Designing a minibinder against a Holdemania DUF5067 protein

A methionine on one helix of the target, a DUF5067 domain-containing protein from Holdemania, offers a flexible, oily side chain amid loops with exposed backbone groups. All structures and binding effects here are predicted by computation, not measured in a laboratory.

Target sequence: MRRQILCLMAAALLLISGCSKKDPNQISTEKMQLYTAYYKSIMDMDRFQEKSDFYDIEVVMNQLPDGTYRYYVILDNPQVAMVDVEMLVVDAAVDYLQTSVIAPSVGLLENEDYSLIPNQVYPELGYVKGLMASGETSSPTISLNVMVLWKDYAKLKETREYLQLTGDFVNQSATPEAEPQTEGAHDDLPIEDEDDSE

Starting binder: MSLREQLREYVKEVGFDPKVGEAFIDALIEVAKNPALKEKKSDKEIFLEIVEKHKVEDKDKALEIFFLFKFMVSYYAENGYSLN

In silico complex, binder last:
């Protein structure tokens, strides 16, 4: 009894101190532990799918002024309620013991939680139309190993999928001209703001 | 709290050898401040040298901690935060 009370009081004091020492950019070790565990699960996965029955996912590439490329992984069109979505995107060619680059992610390293719920967009609740993560590469092609994880409405069941996706700047259909500046949640996808029914 | 303090606190929390933890922290921050050092010695070589020097028994736990610290340092470096 007294030990639990002391732990609760200590936890409350730590929370109050944390609030008074706000550093909005400081990441908790707990979040980085989760990132690291997910990264390792992608590296250890031996079976990837090319698409999902539960959502759409695609890779789009742009060429940057310096001749390098930026790739975008776009997740949208949920067919089921996807609560608290987490996505991690790992370049399949990168040796993670050799790289210092943080892999693109959404819903994982930031403080916000995002959900994709069919026909429900309420940004103040984190219910968004789609999610996007992006990174850079020197090659016009890329192979990406992606993990997507979400919970059901009741948050009782967790679903996790591993996908292998490719980007190919030369052979993709339309190259987006607009540079998506905001990683994470979007109320609208970058290329559909003007409603073209094409 | 500084990055070093945060990492040292984690070493204490998980009961990891503080000498090994400090060696990881120092090596990873040094490489982040001087990226050219990676051309001389990879992160894998840094890990192996430290665990061999300190005769670390549980290399799997040490590797897990090394990757966590590597990603923490990388995150701070990418976002331009202080590495001190």
């Amino acid at each position: 009894m007294r030990r639990q009370i002391l732990c609760l009081m200590a936890a409350a004091l730590l929370l109050i101190s944390g609030c008074s020492k706000k550093d909005p950019n400081q990441i908790s070790t707990e979040k980085m532990q989760l990132y690291t565990a997910y990264y390792k699960s992608i590296m250890d996965m031996d079976r990837f799918q090319e698409k999902s029955d539960f959502y759409d996912i695609e890779v789009v590439m742009n060429q940057l002024p310096d001749g390098t490329y930026r790739y975008y992984v776009i997740l949208d069109n949920p067919q089921v309620a996807m609560v608290d979505v987490e996505m991690l995107v790992v370049d399949a060619a990168v040796d993670y013991l050799q790289t210092s680059v943080i892999a693109p992610s959404v819903g994982l390293l930031e403080n916000e939680d995002y959900s994709l719920i069919p026909n429900q967009v309420y940004p103040e609740l984190g219910y968004v139309k789609g999610l996007m993560a992006s990174g850079e590469t020197s090659s016009p092609t890329i192979s990406l190993n992606v993990m997507v994880l979400w919970k059901d409405y009741a948050k009782l069941k967790e679903t996790r999928e591993y996908l292998q996706l490719t980007g190919d700047f030369v052979n993709q259909s339309a190259t987006p001209e607009a540079e998506p500046q905001t990683e994470g949640a979007h109320d609208d996808l970058p290329i559909e703001d003007e409603d073209d029914s094409e | 709290m500084s990055l070093r303090e945060q990492l040292r606190e984690y070493v204490k929390e998980v009961g990891f050898d503080p000498k090994v933890g400090e060696a990881f922290i120092d090596a990873l921050i040094e490489v982040a401040k001087n990226p050219a050092l990676k051309e001389k010695k990879s992160d894998k070589e840094i890990f192996l040298e430290i665990v061999e020097k300190h005769k670390v028994e549980d290399k799997d736990k040490a590797l897990e901690i090394f990757f966590l610290f590597k990603f923490m340092v990388s995150y701070y470096a990418e976002n331009g935060y202080s590495l001190n």

Each trial makes swaps in the baseline, the best binder so far. Swaps made together share their outcome.

Problem: Trial 1 swaps Glu78 to Asn on helix 5 and Tyr81 to Arg in a loop. What happens?

Solution: Predicted affinity falls. Asn78 hydrogen-bonds to the target's Ser100 backbone but gives up packing on Val101 and Ile102 and a bond to the Ile102 backbone. Arg81's added contacts with target Asn25 and Gln26 apparently cannot compensate.

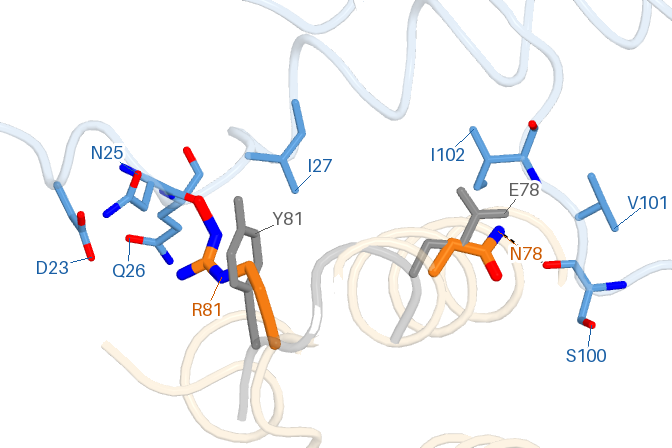
Glu78 to Asn and Tyr81 to Arg, old side chains gray and new orange, with target Asn25, Ser100 and Ile102 in blue. Each close-up shows one of several predicted models, with close polar atoms joined by dashes; only those that persist from model to model count as bonds in the text.

Problem: What follows from Tyr10 to Arg, Lys70 to Ala and Tyr81 to Phe?

Solution: Predicted affinity falls sharply, with no reliable pose. Losing Tyr10's ring, which reaches from helix 1 to target Thr29 and Gln33, or Lys70's bonds to the target's Tyr96 and Thr99 backbone could explain it.

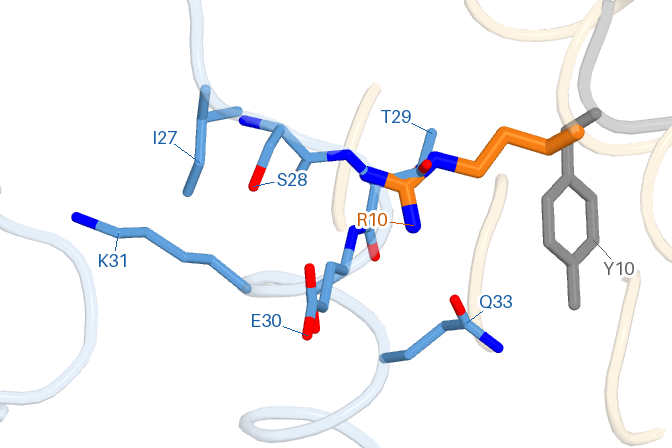
Tyr10 to Arg, overlaid on the earlier pose, near target Thr29 and Gln33.

Problem: How do Ser42 to Thr, in a loop, and Ser74 to Leu, on helix 5, fare?

Solution: They are predicted to stabilize the complex greatly, and both enter the baseline. Leu74 trades a hydrogen bond to the target's Ser100 backbone for packing there, and its oily side chain plausibly suits neighboring Ile102. Thr42 rests against target Gln98, which serine only grazed.

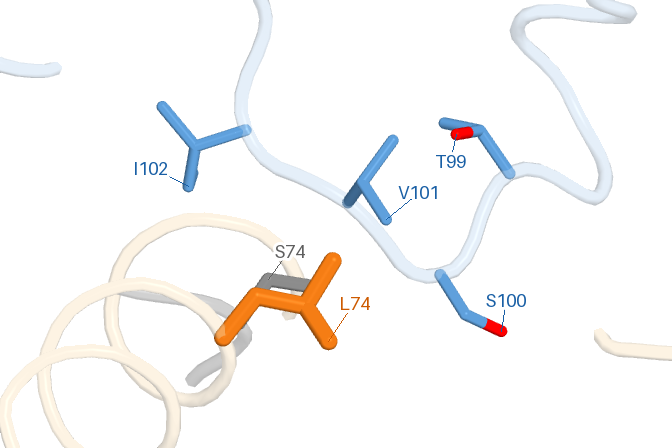
Ser74 to Leu beside target Ser100 and Ile102.

Problem: What about Asp43 to Met on helix 4 and Phe71 to Gln on helix 5?

Solution: Predicted affinity falls steeply, and the binder's placement becomes uncertain. Phe71 lies among target Met32, Tyr35, Tyr96 and Ile102, hydrophobic surroundings that may suit a polar amide poorly.

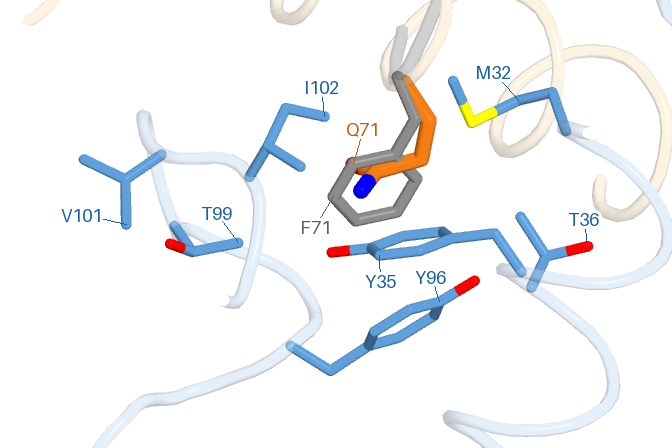
Phe71 to Gln, overlaid on the earlier pose, near target Met32 and Tyr35.

Problem: Trial 5 swaps Tyr76 to Phe and Glu78 to Asp. What results?

Solution: The pair is predicted to destabilize the complex strongly. Phe76 lacks the hydroxyl that bonds to target Gln26, and the shorter Asp78 hardly reaches target Ile102. Binder Gln6 also loses its hydrogen bonds.

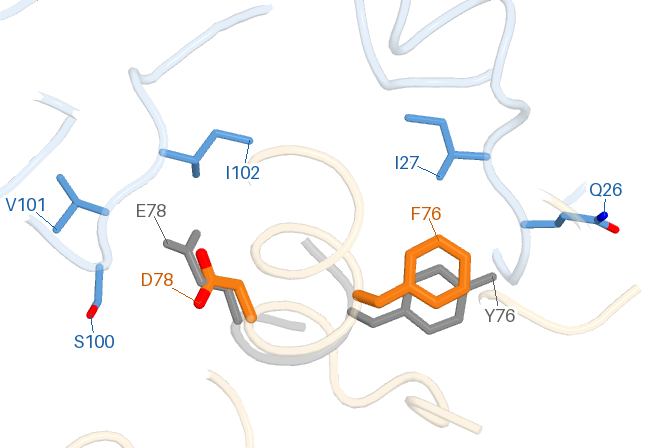
Tyr76 to Phe and Glu78 to Asp beside target Gln26 and Ile102.

Problem: What do Asp43 to Ile and Leu74 to Ser do?

Solution: Predicted affinity falls, although Ile43 adds packing on target Gln98 and Ser74 regains its bond to target Ser100. Since Thr42 remains, this suggests that leucine contributes to the earlier gain.

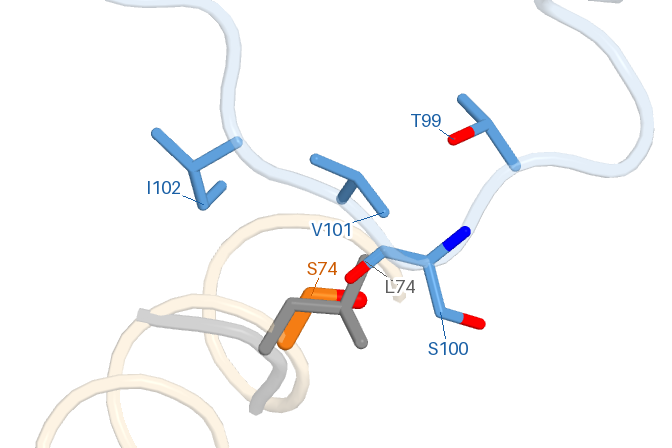
Leu74 to Ser beside target Ser100 and Ile102.

Problem: How does the binder respond to Leu74 to Glu and Tyr76 to Arg?

Solution: Predicted affinity falls sharply, leaving no dependable pose. Glutamate would bring charge beside the target's nonpolar Ile102, and arginine may not reproduce tyrosine's bond to target Gln26.

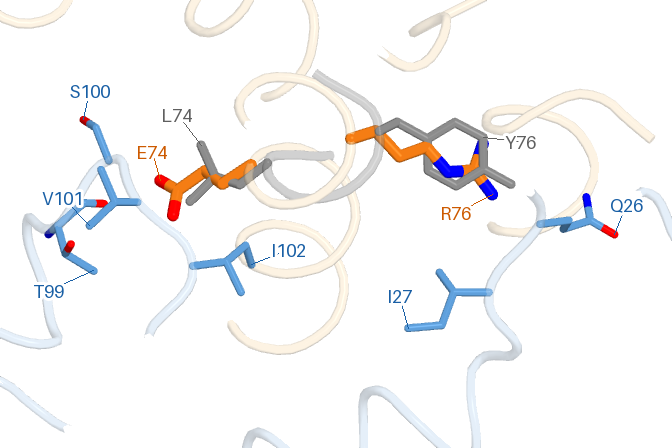
Leu74 to Glu and Tyr76 to Arg, overlaid on the earlier pose, near target Ile102 and Gln26.

Problem: Trial 8 combines Asp43 to Asn, Ile65 to Val and Phe71 to Ala. What happens?

Solution: Predicted affinity rises, and all three join the baseline. Asn43 adds a bond to the target's Leu97 backbone, while binder Leu63 and Phe66 now pack on that residue. Ala71 keeps only target Met32 and Tyr35 as partners, so the ring appears dispensable here. Val65 makes no lasting target contact.

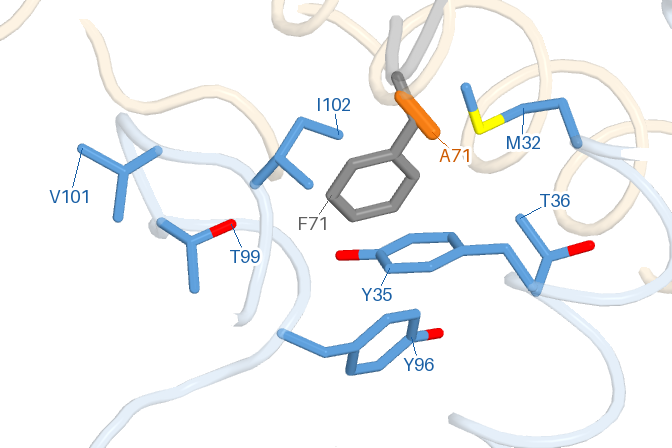
Phe71 to Ala beside target Met32 and Tyr35.

Problem: What comes of Tyr10 to Phe, Asn43 to Met and Tyr75 to Phe?

Solution: They are predicted to destabilize the complex. Both rings keep their packing partners, whereas Met43 loses the hydrogen bonds to target Leu97 and Gln98, making it the likeliest cause.

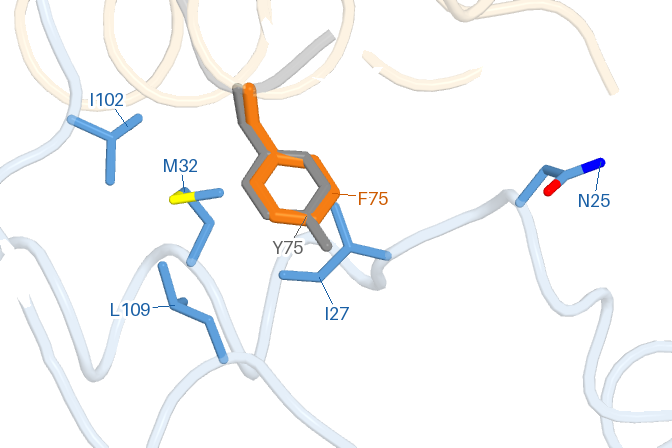
Tyr75 to Phe among target Ile27, Met32, Ile102 and Leu109.

Problem: How do Met72 to Phe and Glu78 to Tyr fare?

Solution: Predicted affinity falls. Phe72 retains target Ile27, Thr29 and Met32 as partners, but Tyr78 loses the bond to the target's Ile102 backbone. Binder Asn43's bonds also disappear, which may add to the cost.

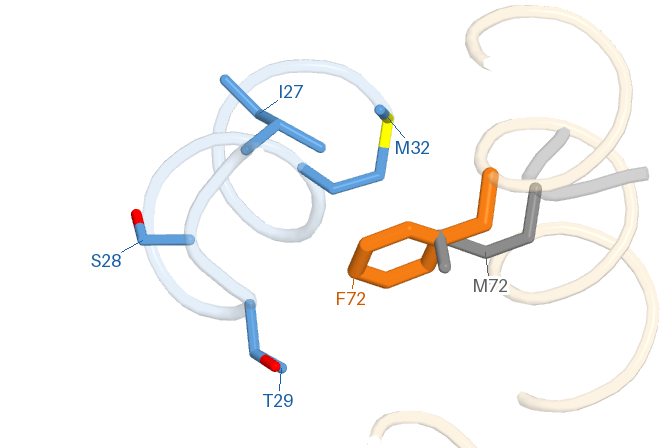
Met72 to Phe beside target Ile27, Thr29 and Met32.

Problem: Trial 11 swaps Tyr10 to Arg, Phe67 to Asp and Leu68 to Val. What results?

Solution: Predicted affinity falls heavily, and no trustworthy pose emerges. All three original residues pack on the target's helical surface between Thr29 and Tyr39, a fit that added charges and a shorter side chain probably disrupt.

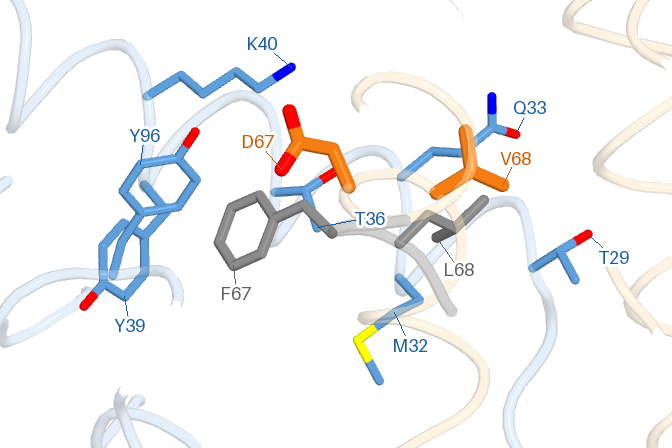
Phe67 to Asp and Leu68 to Val, overlaid on the earlier pose, near target Met32 and Tyr39.

Problem: What about Phe67 to Glu with Leu74 to Ser?

Solution: This is predicted to destabilize the complex severely, leaving its arrangement uncertain. Polar groups likely sacrifice two hydrophobic contacts, Phe67's with target Tyr39 and Tyr96, and Leu74's with target Val101 and Ile102.

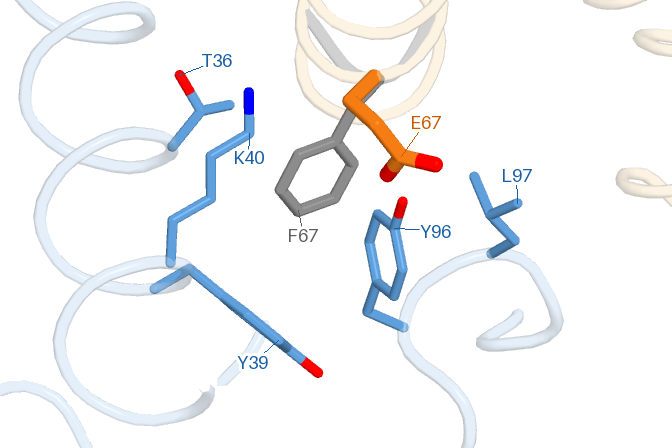
Phe67 to Glu, overlaid on the earlier pose, near target Tyr39 and Tyr96.

Problem: What follows from Met1 to Leu, Phe67 to Leu and Lys70 to Arg?

Solution: Predicted affinity falls sharply. Leu67 loses target Thr36 and Tyr39, suggesting that the ring's reach matters. Arg70 keeps the bonds to the target backbone but loses Leu97 packing and a further Thr99 bond. Binder position 1 remains peripheral.

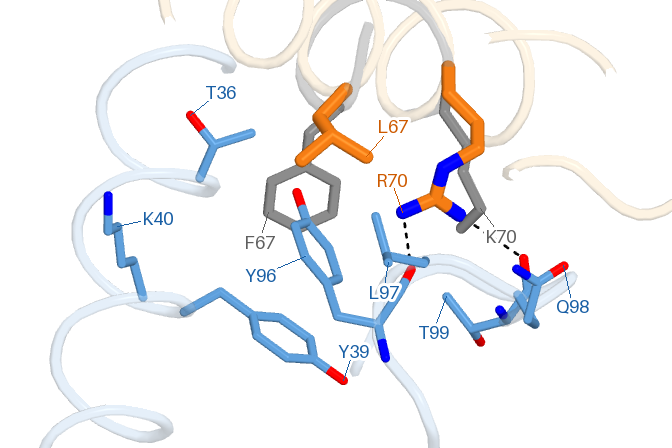
Phe67 to Leu and Lys70 to Arg beside target Tyr39, Tyr96 and Thr99.

Problem: Trial 14 swaps Gln6 to Ile on helix 1 and Leu68 to Arg on helix 5. What happens?

Solution: Predicted affinity falls steeply, without a convincing pose. Isoleucine cannot replace glutamine's bonds to target Gln26 and the Ile27 backbone, and arginine would put charge against target Met32.

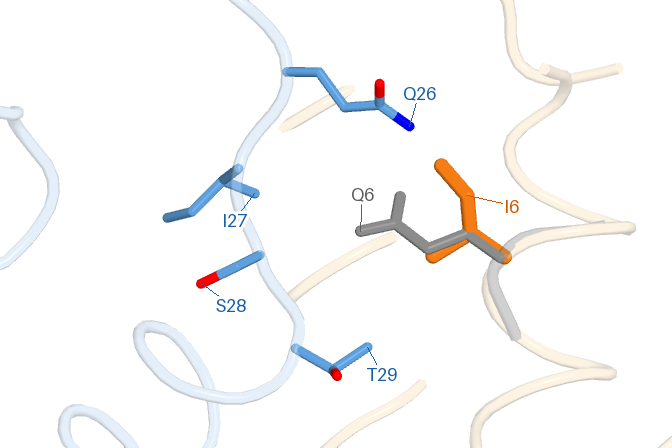
Gln6 to Ile, overlaid on the earlier pose, near target Gln26 and Ile27.

Problem: What do Thr42 to Gly, Ala71 to Thr and Glu78 to Pro do?

Solution: They are predicted to destabilize the complex greatly, and the binder cannot be placed reliably. Proline may distort helix 5, besides removing the glutamate that bonds to target Ile102.

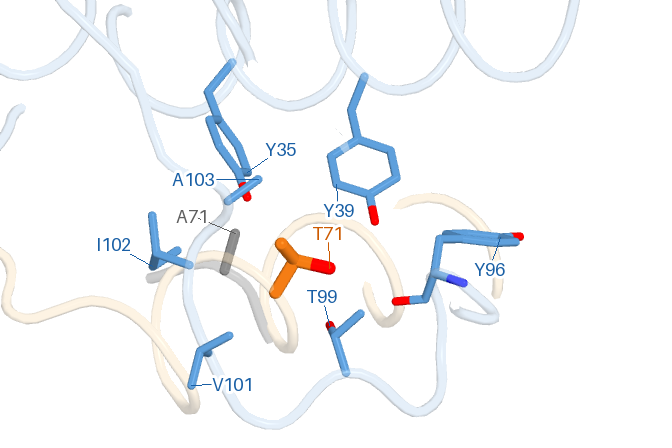
Ala71 to Thr, overlaid on the earlier pose, near target Tyr35 and Ile102.

Problem: How do Thr42 to Ile, Phe66 to Trp and Glu78 to Phe fare?

Solution: Predicted affinity falls far, with the pose left unclear. Phenylalanine cannot supply Glu78's hydrogen bond, and the bulkier tryptophan might crowd target Leu97.

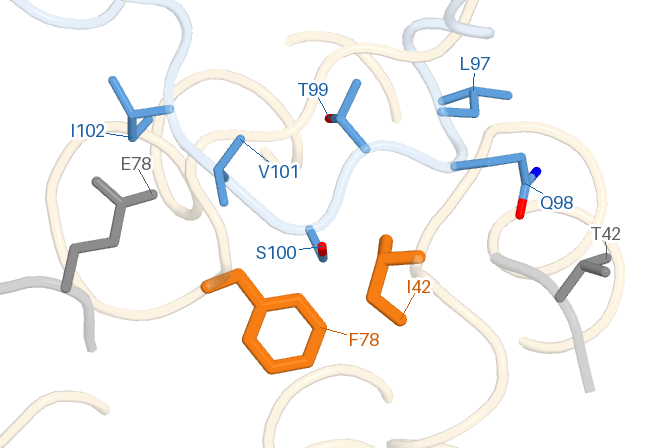
Thr42 to Ile and Glu78 to Phe, overlaid on the earlier pose, near target Gln98 and Ile102.

Problem: What comes of Phe69 to Leu and Ala71 to Thr?

Solution: Predicted affinity falls. Direct contacts do not explain it: position 69 still lacks a steady target partner, and Thr71 keeps target Met32 and Tyr35. Binder Asn43 loses its bonds, perhaps reflecting a small shift.

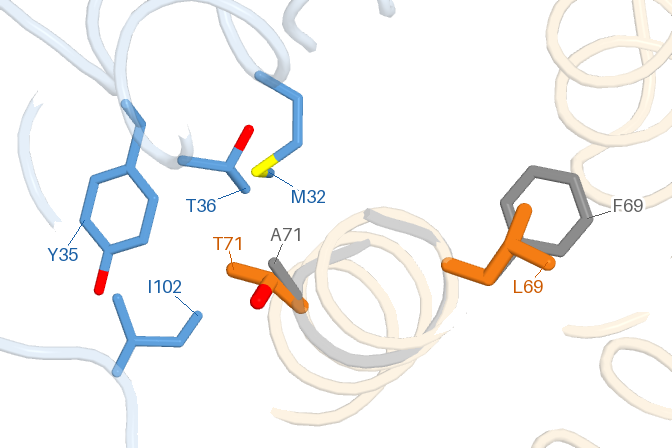
Phe69 to Leu and Ala71 to Thr with target Met32 and Tyr35.

Problem: Trial 18 swaps Gln6 to Glu, Leu63 to Phe and Leu68 to Tyr. What results?

Solution: The set is predicted to destabilize the complex strongly. The new rings keep their positions' partners, but Glu6 loses the bonds to target Gln26 and Ile27, plausibly because a carboxylate lacks the amide's hydrogen-bond donor.

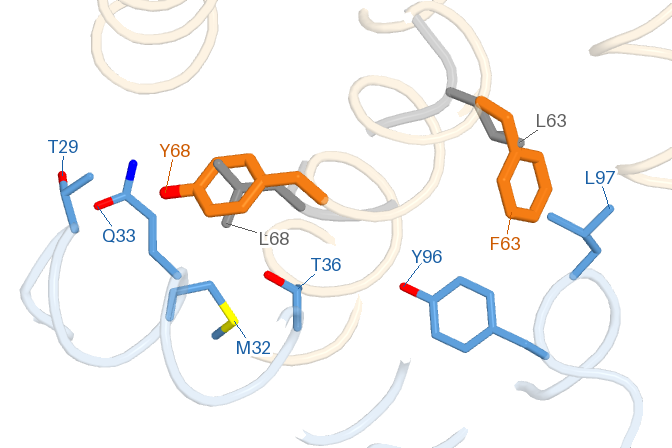
Leu63 to Phe and Leu68 to Tyr beside target Leu97, Met32 and Gln33.

The best design comes from trial 8, with predicted affinity far above the start. It carries Ser42 to Thr, Asp43 to Asn, Ile65 to Val, Phe71 to Ala and Ser74 to Leu.

Final binder: MSLREQLREYVKEVGFDPKVGEAFIDALIEVAKNPALKEKKTNKEIFLEIVEKHKVEDKDKALEVFFLFKAMVLYYAENGYSLN

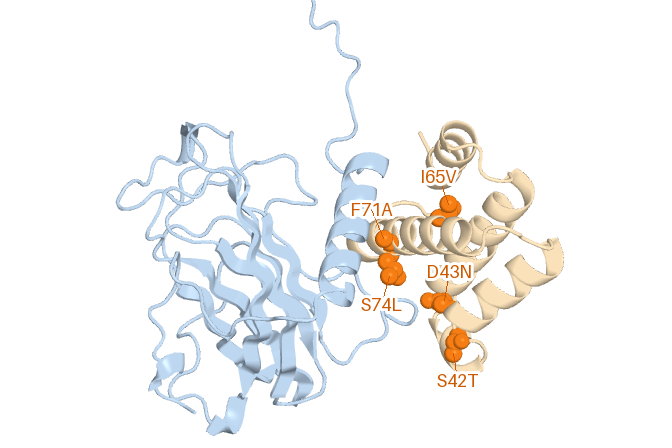
The final complex, target pale blue and binder pale orange, with changed side chains as orange spheres.

Against this target, the predictions favor a hydrophobic face on binder helix 5. It has an aromatic Phe67 against target Tyr39 and Tyr96, Leu74 against target Ile102, and Leu68, Met72 and Tyr75 around target Met32. Alanine suffices at binder position 71, while Tyr10 covers target Thr29 and Gln33.

Around that face, they favor hydrogen bonds to the target's loops, largely to backbone, from the binder's Gln6 and Asn43 amides, Lys70 amine, Tyr76 hydroxyl and Glu78 carboxylate. Although no swap is tested alone, the predictions argue against putting charge on the hydrophobic face or replacing these bonding side chains, even with close relatives.